# A minibinder on the surface of a Bacteroidota arylesterase

The starting design was an 80-residue helical minibinder set against an arylesterase from Bacteroidota. Structures and outcomes were all computed, with a predicted interface score, rather than an assay, deciding each comparison.

Target sequence: MKNIIFFGDSLTAGHGLPAAASFPALIQRRLDEHPLPYRAYNYGVSGDTSAGGRQRLAAVLARHPVDVFVLALGANDGIRGIPVRETTHNLQFIIDAVKLHYPEAQLVLAGLEFPFDLGPLGGHRLAHYATEFKALFRTLAEKNSLPFVPFLLQGVLGRHDLNLADGVHPNAAGQKILAENVWQVLGPLLQQPVSS

Starting binder: EFEELKELLKKKLGMSKEEIEKFIKDFKKVVKYGNVDFPKLMEQLKKMSKDELYSFVAMFRLFVKDPRMMELMSDKPVSN

Predicted complex (target, then binder):
């Protein structure tokens, strides 16, 4: 039995939903149905930034042997306008620490696109930040040779019917789509050999 | 003052009176600081689908909480 750590924020935690509706739990269901010999652990913390994740990482790595680590942080950094360099630095630190403690672990990075087009209110500075923010995830994935989920919220972001009343946290149907977005990368990785 | 916007939010998104009042309070700050042409803004907001307007309001609520995002939304500061 191998361990998958889902390390993230409210999107990973399944904010506002039963634990069973979170995308890590939905992925565990798929693992059981194959079957694949993996146990998923949900380390999503609502509101967490890359800096917050960095602070709690050591405790998480000490709790379980890690075979697969799925990193999905940065949304709260983007919402708060945190400089992209700072977010990049913290995510790189997390990647390095996981590799140091578990050299054989597979790391998967989940990227985020941020809907920074506020129509009449948007401008050049916000558009530039949004471009840099999106690019940081692919840059990190390439630099560290990581399997990469290009857009965790693909098909969910901006959809009234797929989010809770706050408009930003996926509902149960939205979480199913997040699970599919992750599975498209994670599933082949776990089913070795990789199909041709 | 902002009655047309209040009606749009109520009718299209079903926002409560309290939610609308809070949104308008924050919205006034951004419109004033960002040199936004409100009549033009209203024309664009009226053209939005329900999903587009919902996303606009949801994102605005998040961004207005942080000074960095307020600055990024303000492409051109108000001249003195």
């Amino acid at each position: 039995m191998k361990n998958i750590i889902f390390f993230g924020d409210s999107l990973t935690a399944g904010h506002g939903l039963p634990a069973a509706a979170s995308f890590p739990a939905l992925i565990q269901r798929r693992l059981d149905e194959h079957p694949l010999p993996y146990r998923a652990y949900n380390y999503g913390v609502s509101g967490d930034t890359s800096a917050g994740g960095r602070q709690r990482l050591a405790a998480v790595l000490a709790r379980h042997p890690v075979d697969v680590f799925v990193l999905a942080l940065g949304a709260n950094d983007g919402i708060r306008g945190i400089p992209v360099r700072e977010t990049t630095h913290n995510l790189q630190f997390i990647i390095d620490a996981v590799k140091l403690h578990y050299p054989e672990a597979q790391l998967v990075l989940a990227g985020l696109e941020f809907p920074f087009d506020l129509g009449p209110l948007g401008g050049h500075r916000l558009a530039h930040y949004a471009t840099e923010f999106k690019a940081l995830f692919r840059t990190l994935a390439e630099k560290n040779s990581l399997p990469f989920v290009p857009f965790l919220l693909q098909g969910v972001l901006g959809r009234h019917d797929l989010n809770l009343a706050d408009g930003v946290h996926p509902n149960a149907a939205g979480q199913k789509i997040l699970a599919e977005n992750v599975w498209q990368v994670l599933g082949p990785l776990l089913q070795q050999p990789v199909s041709s | 003052e902002f009655e047309e916007l209040k009606e749009l939010l109520k009718k299209k998104l079903g926002m409560s009176k309290e939610e609308i009042e809070k949104f308008i309070k924050d919205f006034k700050k951004v419109v004033k600081y960002g040199n936004v042409d409100f009549p033009k803004l209203m024309e664009q907001l009226k053209k939005m689908s329900k999903d587009e307007l919902y996303s606009f309001v949801a994102m605005f609520r998040l961004f207005v909480k942080d000074p960095r995002m307020m600055e990024l939304m303000s492409d051109k500061p108000v001249s003195n």

Binder helix 4 stretched from the target's His160 and Gly167 to a hydrophobic patch around Phe116, Leu118 and Leu121. Helix 3 rested against target Pro120, while helix 5 covered target Ile79 to Gly81, Arg125, Leu126 and Tyr129. Below, substituted residues are always the binder's, and the partners they touch are the target's.

## Helix 4 and the end of helix 5

The first candidate combined Leu41→Glu, Tyr54→Phe, Phe63→Asp and Asp75→Ser. Leu41 had touched Pro120, Tyr54 His160 and Gly167, and Phe63 Phe116 and Leu118; Asp75 had hydrogen-bonded to the backbone of His124 and Arg125. It ranked worse than the start. Phe54 added Arg159 and Asn163, but Ser75 lost the hydrogen bonds and Asp63 only grazed Ile79. A charge facing the hydrophobic patch was a plausible cost.

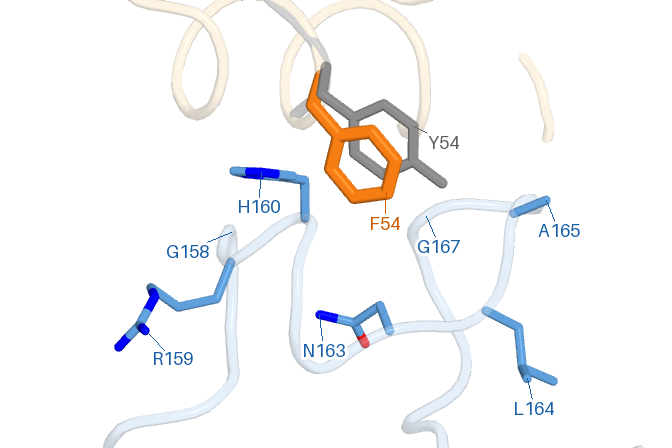
Tyr54→Phe near target Arg159, His160, Asn163 and Gly167, with the old side chain gray, the new one orange and target residues blue. Throughout, dashed lines are the polar contacts of just the one model drawn; the text goes by what most predictions agree on, which may be fewer bonds.

Next came Asp51→Pro, Ser55→Ala, Ser74→Thr and Asp75→Gly. Apart from Asp75, these residues had only brushed the target, near Gly158 or Arg125. Computed binding went up, and all four were carried forward. Pro51 settled against Gly158, and binder Leu41 reached Leu121. Proline may have steadied the beginning of helix 4, though its effect was not isolated. Since Gly75 also lacked the aspartate's hydrogen bonds, they appeared dispensable.

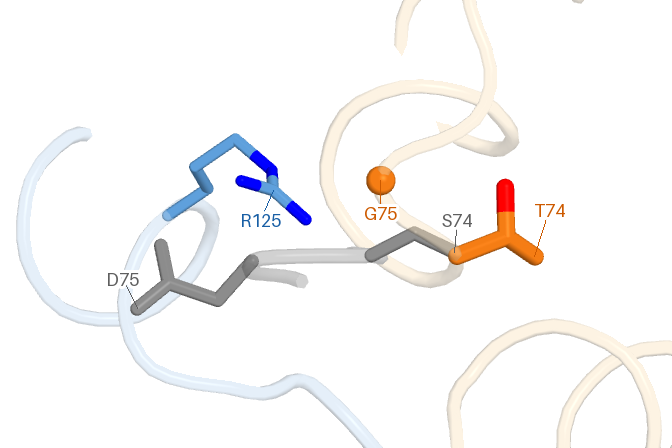
Asp75→Gly and Ser74→Thr beside target Arg125, with the old binder overlaid on the new pose.

Tyr54→Arg and Met59→Ile followed. Tyr54 had lain along Gly158 to His160 and Gly167, and Met59 against Pro115. The pair came out ahead in the prediction and joined the best design so far. Arg54 retained Gly158 and His160, while Ile59 met Phe114 and Phe116, aromatic partners that probably suited its branched, nonpolar side chain. Binder Asp37 and Gln44 also gained hydrogen bonds to the backbone of Pro120 and Asp117, respectively.

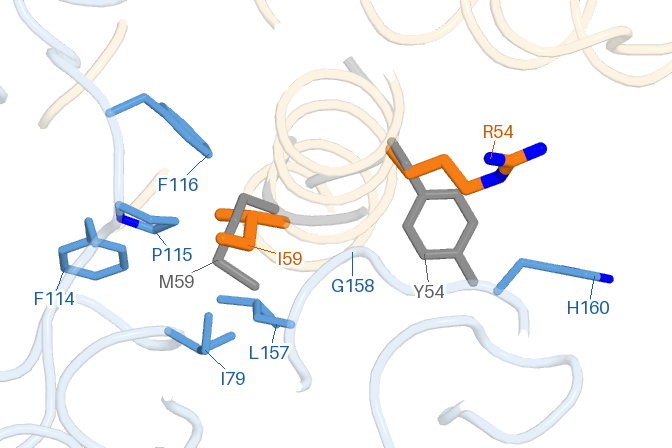
Tyr54→Arg and Met59→Ile with target Phe114, Phe116, Gly158 and His160.

## The Leu121 patch and the Arg159 loop

Glu52→Arg and Met73→Gly replaced a residue at the fringe of Phe116 and one resting on Leu121. The candidate was far inferior by the score. Arg52 hydrogen-bonded to the Pro115 backbone, but Gly73 scarcely reached the target, and binder Met69 left Leu126 and Tyr129. Glycine probably both uncovered hydrophobic surface and loosened helix 5.

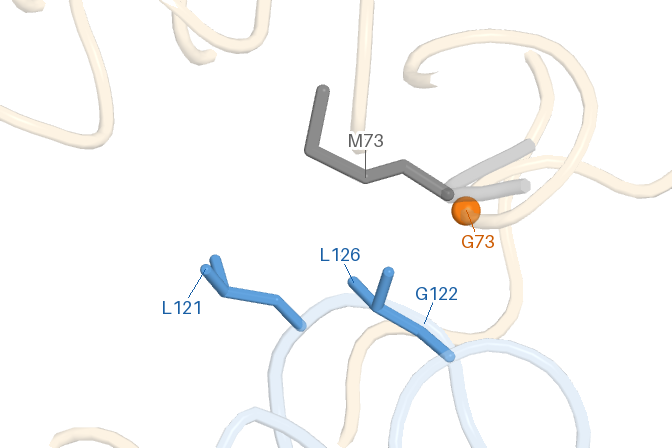
Met73→Gly near target Leu121, Gly122 and Leu126.

With Pro51→Gln and Leu62→Lys, the residues replaced had contacted Arg159 and the Ile79–Val168 pair, respectively. This candidate ranked worse. Gln51 added His160, yet binder Arg54 and Ala55 lost their hold on the same loop, and Lys62 kept only Ile79. Removing proline may have shifted the beginning of helix 4.

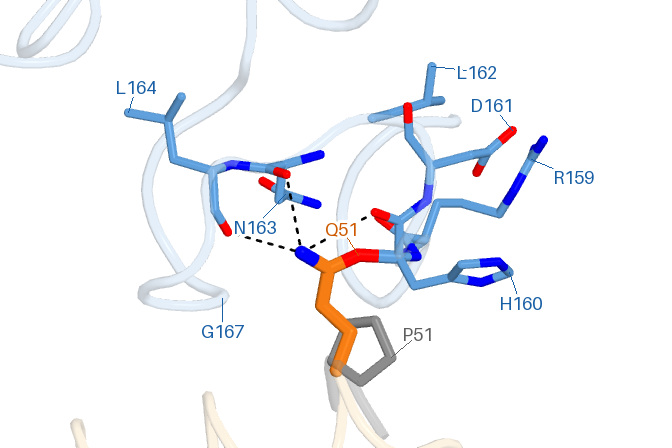
Pro51→Gln near target Arg159 and His160, with the old binder superposed on the new pose.

Another candidate carried Gln44→Tyr, Pro51→Asn, Glu71→Gln and Leu72→Ser. Gln44 had bonded to the Asp117 backbone, Pro51 had touched Arg159, Glu71 had skimmed Arg125, and Leu72 had leaned on Tyr129. Computed binding went down sharply. Tyr44 lay along Leu118 to Pro120 without the hydrogen bond, binder Asp37 lost its own, and Ser72 no longer reached Tyr129. These losses likely outweighed the added packing.

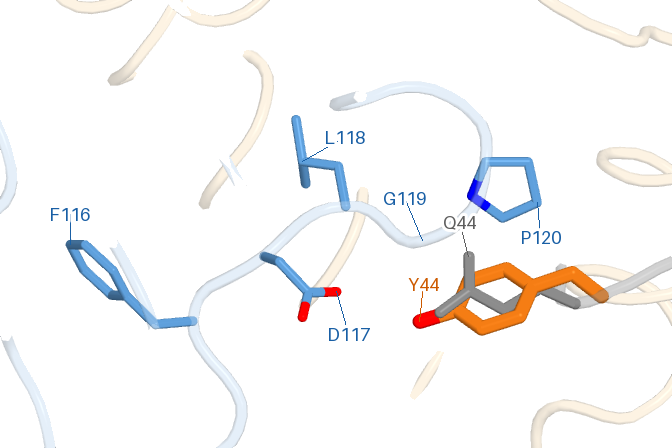
Gln44→Tyr beside target Asp117 to Pro120.

Pro51→Phe was paired with Arg68→Gln, changing the contact with Arg159 and, across the site, those with Gly81 and Ile82. The design came out far behind. Phe51 spread over Gly158 to His160, but Gln68 made only glancing contacts, and the hydrogen bonds from binder Asp37 and Gln44 disappeared. The ring may have displaced the binder, or glutamine may have been too short.

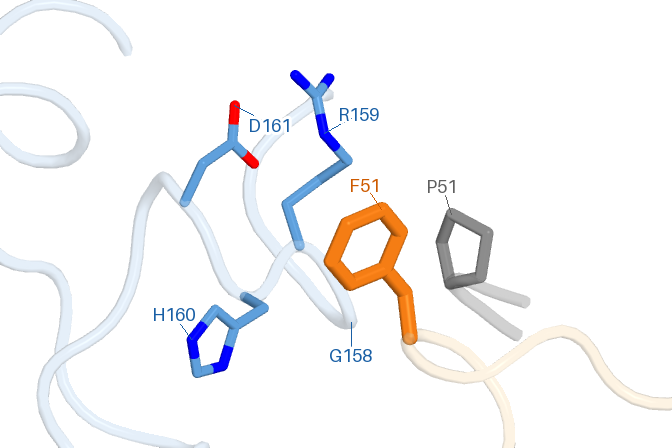
Pro51→Phe against target Gly158, Arg159 and His160.

Ala58→Phe and Glu71→Gln altered two lightly engaged residues, one near Gly167 and Val168, the other near Arg125. The result was inferior by the score. Phe58 reached Asp166 and Val168, while binder Arg54 and Ala55 came away from the loop spanning Leu157 to His160. Gln71 stayed peripheral, so crowding by the ring seemed the likelier cause.

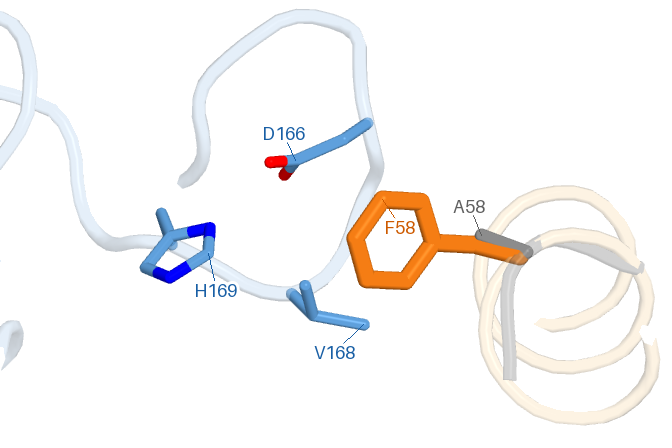
Ala58→Phe by target Asp166, Val168 and His169, with the old binder overlaid on the new pose.

## The Asp117 loop and the Arg80 edge

Gln44→Lys, Ala55→Gly and Phe63→Met were tried together. Gln44 had bonded to the Asp117 backbone, Ala55 had touched Leu157, and Phe63 had sat among Ile79, Phe114, Leu118 and Leu121. The candidate ranked worse. Lys44 exchanged the backbone bond for a salt bridge with Asp117, Gly55 lost Leu157, and Met63 met Leu118 and Leu126. Binder Arg68 gained a salt bridge with Glu86. An exposed ion pair may have been a poor trade at position 44, and glycine may have weakened helix 4.

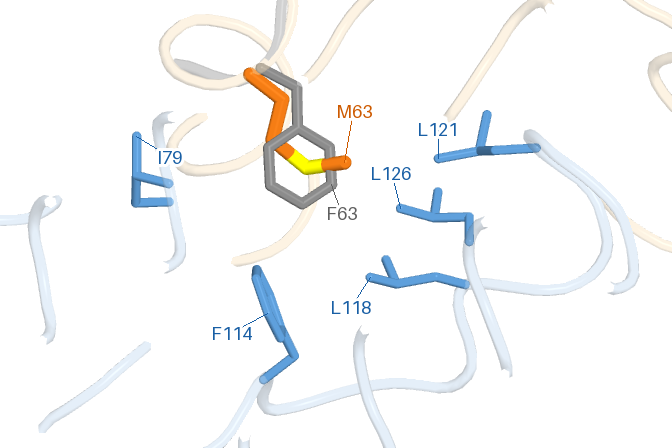
Phe63→Met among target Ile79, Phe114, Leu118, Leu121 and Leu126.

In the candidate with Leu41→Ile and Asp66→Asn, the outgoing leucine had touched Pro120 and the aspartate had formed a salt bridge with Arg80. Computed binding went down. Both replacements kept their partners, but the salt bridge was gone and binder Arg68 lost Ile82. Giving up the charge pair without gaining any packing may explain the drop.

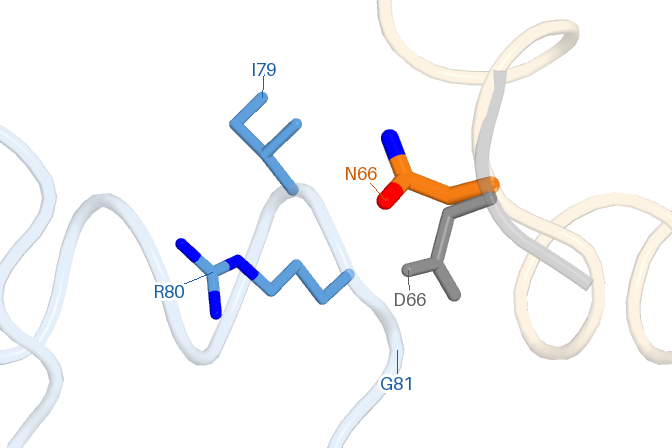
Asp66→Asn near target Ile79, Arg80 and Gly81.

Asp37→Tyr, Phe56→Tyr and Met73→Lys changed the backbone partner of Pro120, a ring against Phe116 and Leu121, and another neighbor of Leu121. This design ranked far worse. Its placement on the target was too uncertain for contacts to be read. Bringing a hydroxyl and a charge to the hydrophobic patch could have been responsible.

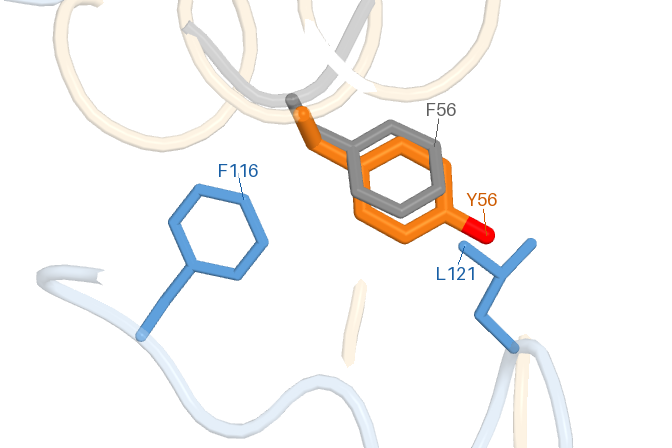
Phe56→Tyr with target Phe116 and Leu121.

## The Leu126–Tyr129 face and its neighbors

Met69→Tyr and Leu72→Ala replaced two residues touching Tyr129, with Met69 also on Leu126. The pair came out well behind in the prediction. Tyr69 hydrogen-bonded to the Gly78 backbone and lay along Gly78 to Gly81 and Leu126, while Ala72 touched only Leu126. Neither covered Tyr129, which probably mattered more than the new bond.

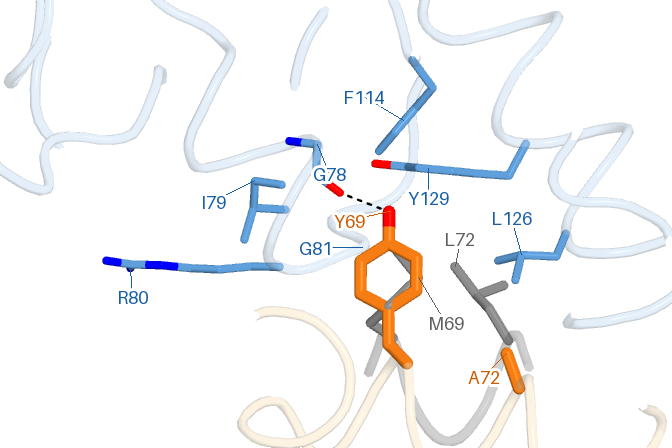
Met69→Tyr and Leu72→Ala near target Gly78 to Gly81, Leu126 and Tyr129.

Leu62→Glu and Leu72→Met revisited the contacts with Ile79 and Val168, and with Tyr129. Computed binding was essentially unchanged, and neither substitution was kept. Glu62 lost Val168, whereas Met72 held Tyr129 and added Gly81, Arg125 and Leu126. A gain and a loss may have cancelled, or both positions may have tolerated the change.

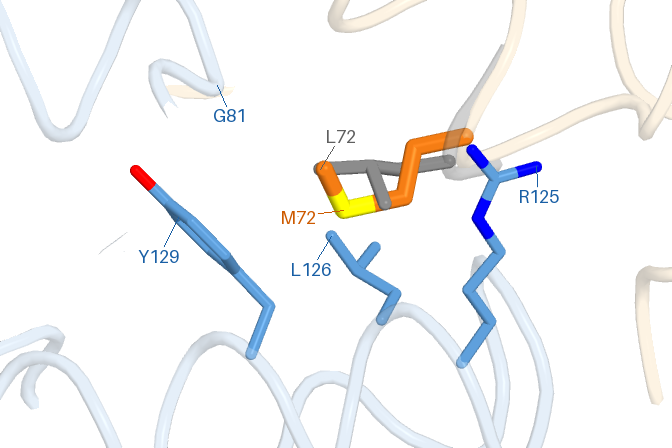
Leu72→Met against target Gly81, Arg125, Leu126 and Tyr129.

Asn35→Asp, Ala58→Glu, Phe63→Tyr and Met73→Leu came next. Asn35 had hovered near Pro120 and Ala58 near Gly167; Phe63 and Met73 had shared Leu121 in the hydrophobic patch. The candidate was markedly inferior by the score. Tyr63 bonded to the Phe116 backbone and Leu73 made a backbone bond with Arg125, but both left Leu121, and binder Asp37 and Gln44 lost their hydrogen bonds. Glu58 sat against Asp166, where like charges may have repelled.

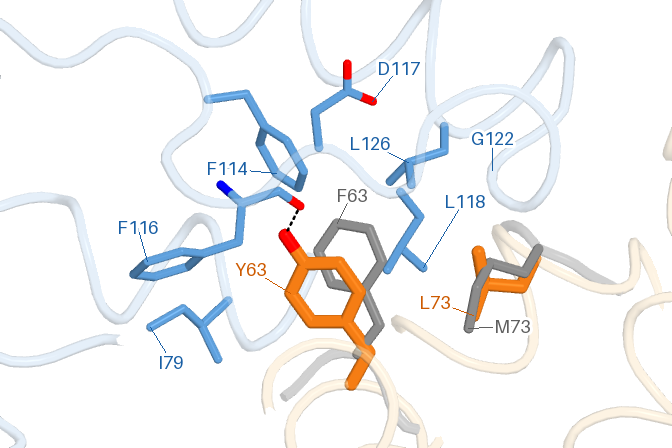
Phe63→Tyr and Met73→Leu among target Ile79, Phe114, Phe116, Leu118 and Leu126.

## The loops and the Pro120–Leu121 turn

Val36→Pro, Phe63→Met and Asp66→His changed a marginal neighbor of Leu121, the ring in the hydrophobic patch and the salt bridge to Arg80. This candidate ranked better and became the best design so far. Pro36 rested on Leu121, Met63 on Leu126, and His66 on both Ile79 and Arg80, where its ring may have offered packing that asparagine had not. As in the earlier Met63 candidate, binder Arg68 paired with Glu86 and Met69 made a backbone bond with Arg80. That candidate had fallen behind, so the accompanying substitutions apparently decided the balance.

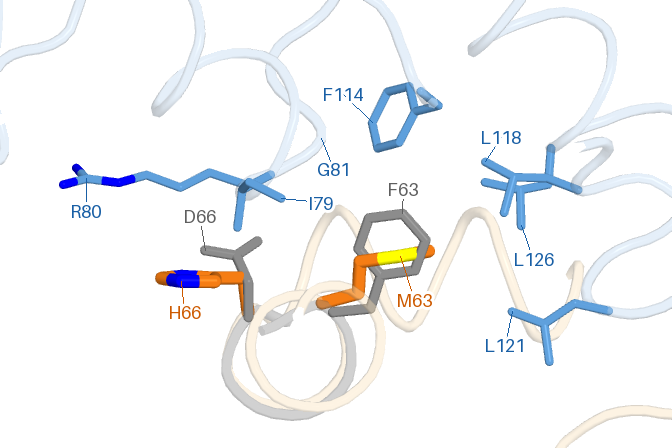
Phe63→Met and Asp66→His near target Ile79, Arg80, Leu121 and Leu126.

Lys40→Arg and Phe60→Glu replaced residues lying against Pro120 and Leu121, respectively. Computed binding went down steeply. Arg40 preserved its contact, but Glu60 hardly reached Leu121. Exchanging an aromatic ring for a carboxylate beside that leucine was the probable cause.

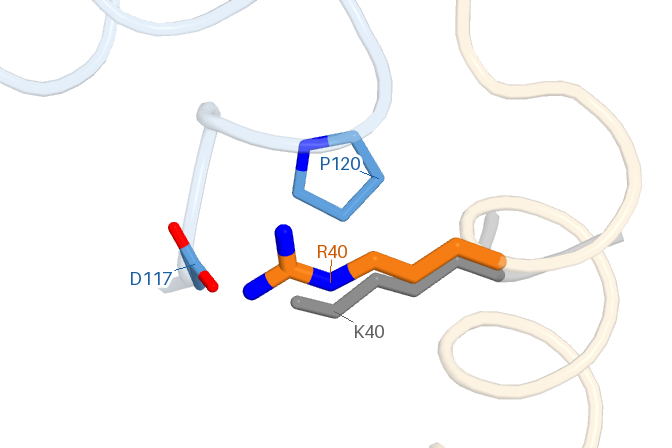
Lys40→Arg beside target Asp117 and Pro120.

## What the target wants from a binder

The best design overall carried Val36→Pro, Asp51→Pro, Tyr54→Arg, Ser55→Ala, Met59→Ile, Phe63→Met, Asp66→His, Ser74→Thr and Asp75→Gly. It ranked far better than the start, with a confidently predicted interface.

Final binder: EFEELKELLKKKLGMSKEEIEKFIKDFKKVVKYGNPDFPKLMEQLKKMSKPELRAFVAIFRLMVKHPRMMELMTGKPVSN

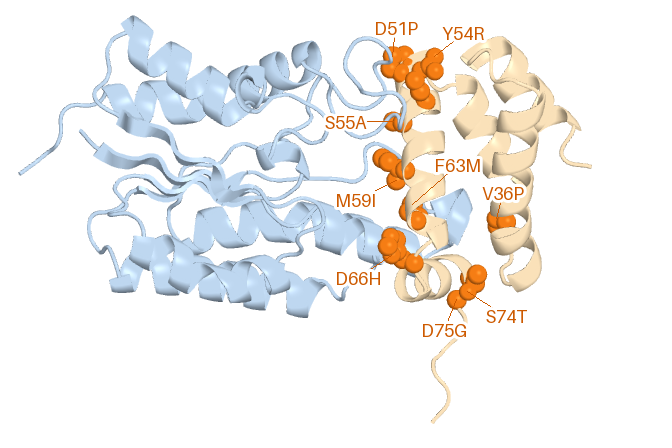
The final complex, with the target pale blue, the binder pale orange and side chains that differ from the start as orange spheres.

Because substitutions always came in groups, preferences at single positions remained inferences. The predictions favored a nonpolar center: binder Phe56 and Ile59 against target Phe116, and binder Pro36, Phe60, Met63 and Met73 over target Leu121 and Leu126. They also favored long hydrophobic side chains at binder positions 69 and 72, covering target Tyr129.

At the edges, they favored binder Pro51, Arg54 and a small Ala55 along target Leu157 to His160, with alanine at 58 beside target Gly167. Binder Leu41 against target Pro120 and the hydrogen bonds from binder Asp37 and Gln44 to the target backbone held another edge. Binder His66 lay over target Ile79 and Arg80, and binder Arg68 paired with target Glu86.

The predictions disfavored charges at binder positions 60, 63 and 73, short side chains at 72, larger ones at 58, and replacing Pro51, Gln44 or Met73. New hydrogen bonds and salt bridges generally did not pay when they came at the expense of hydrophobic cover or existing bonds to the target's backbone.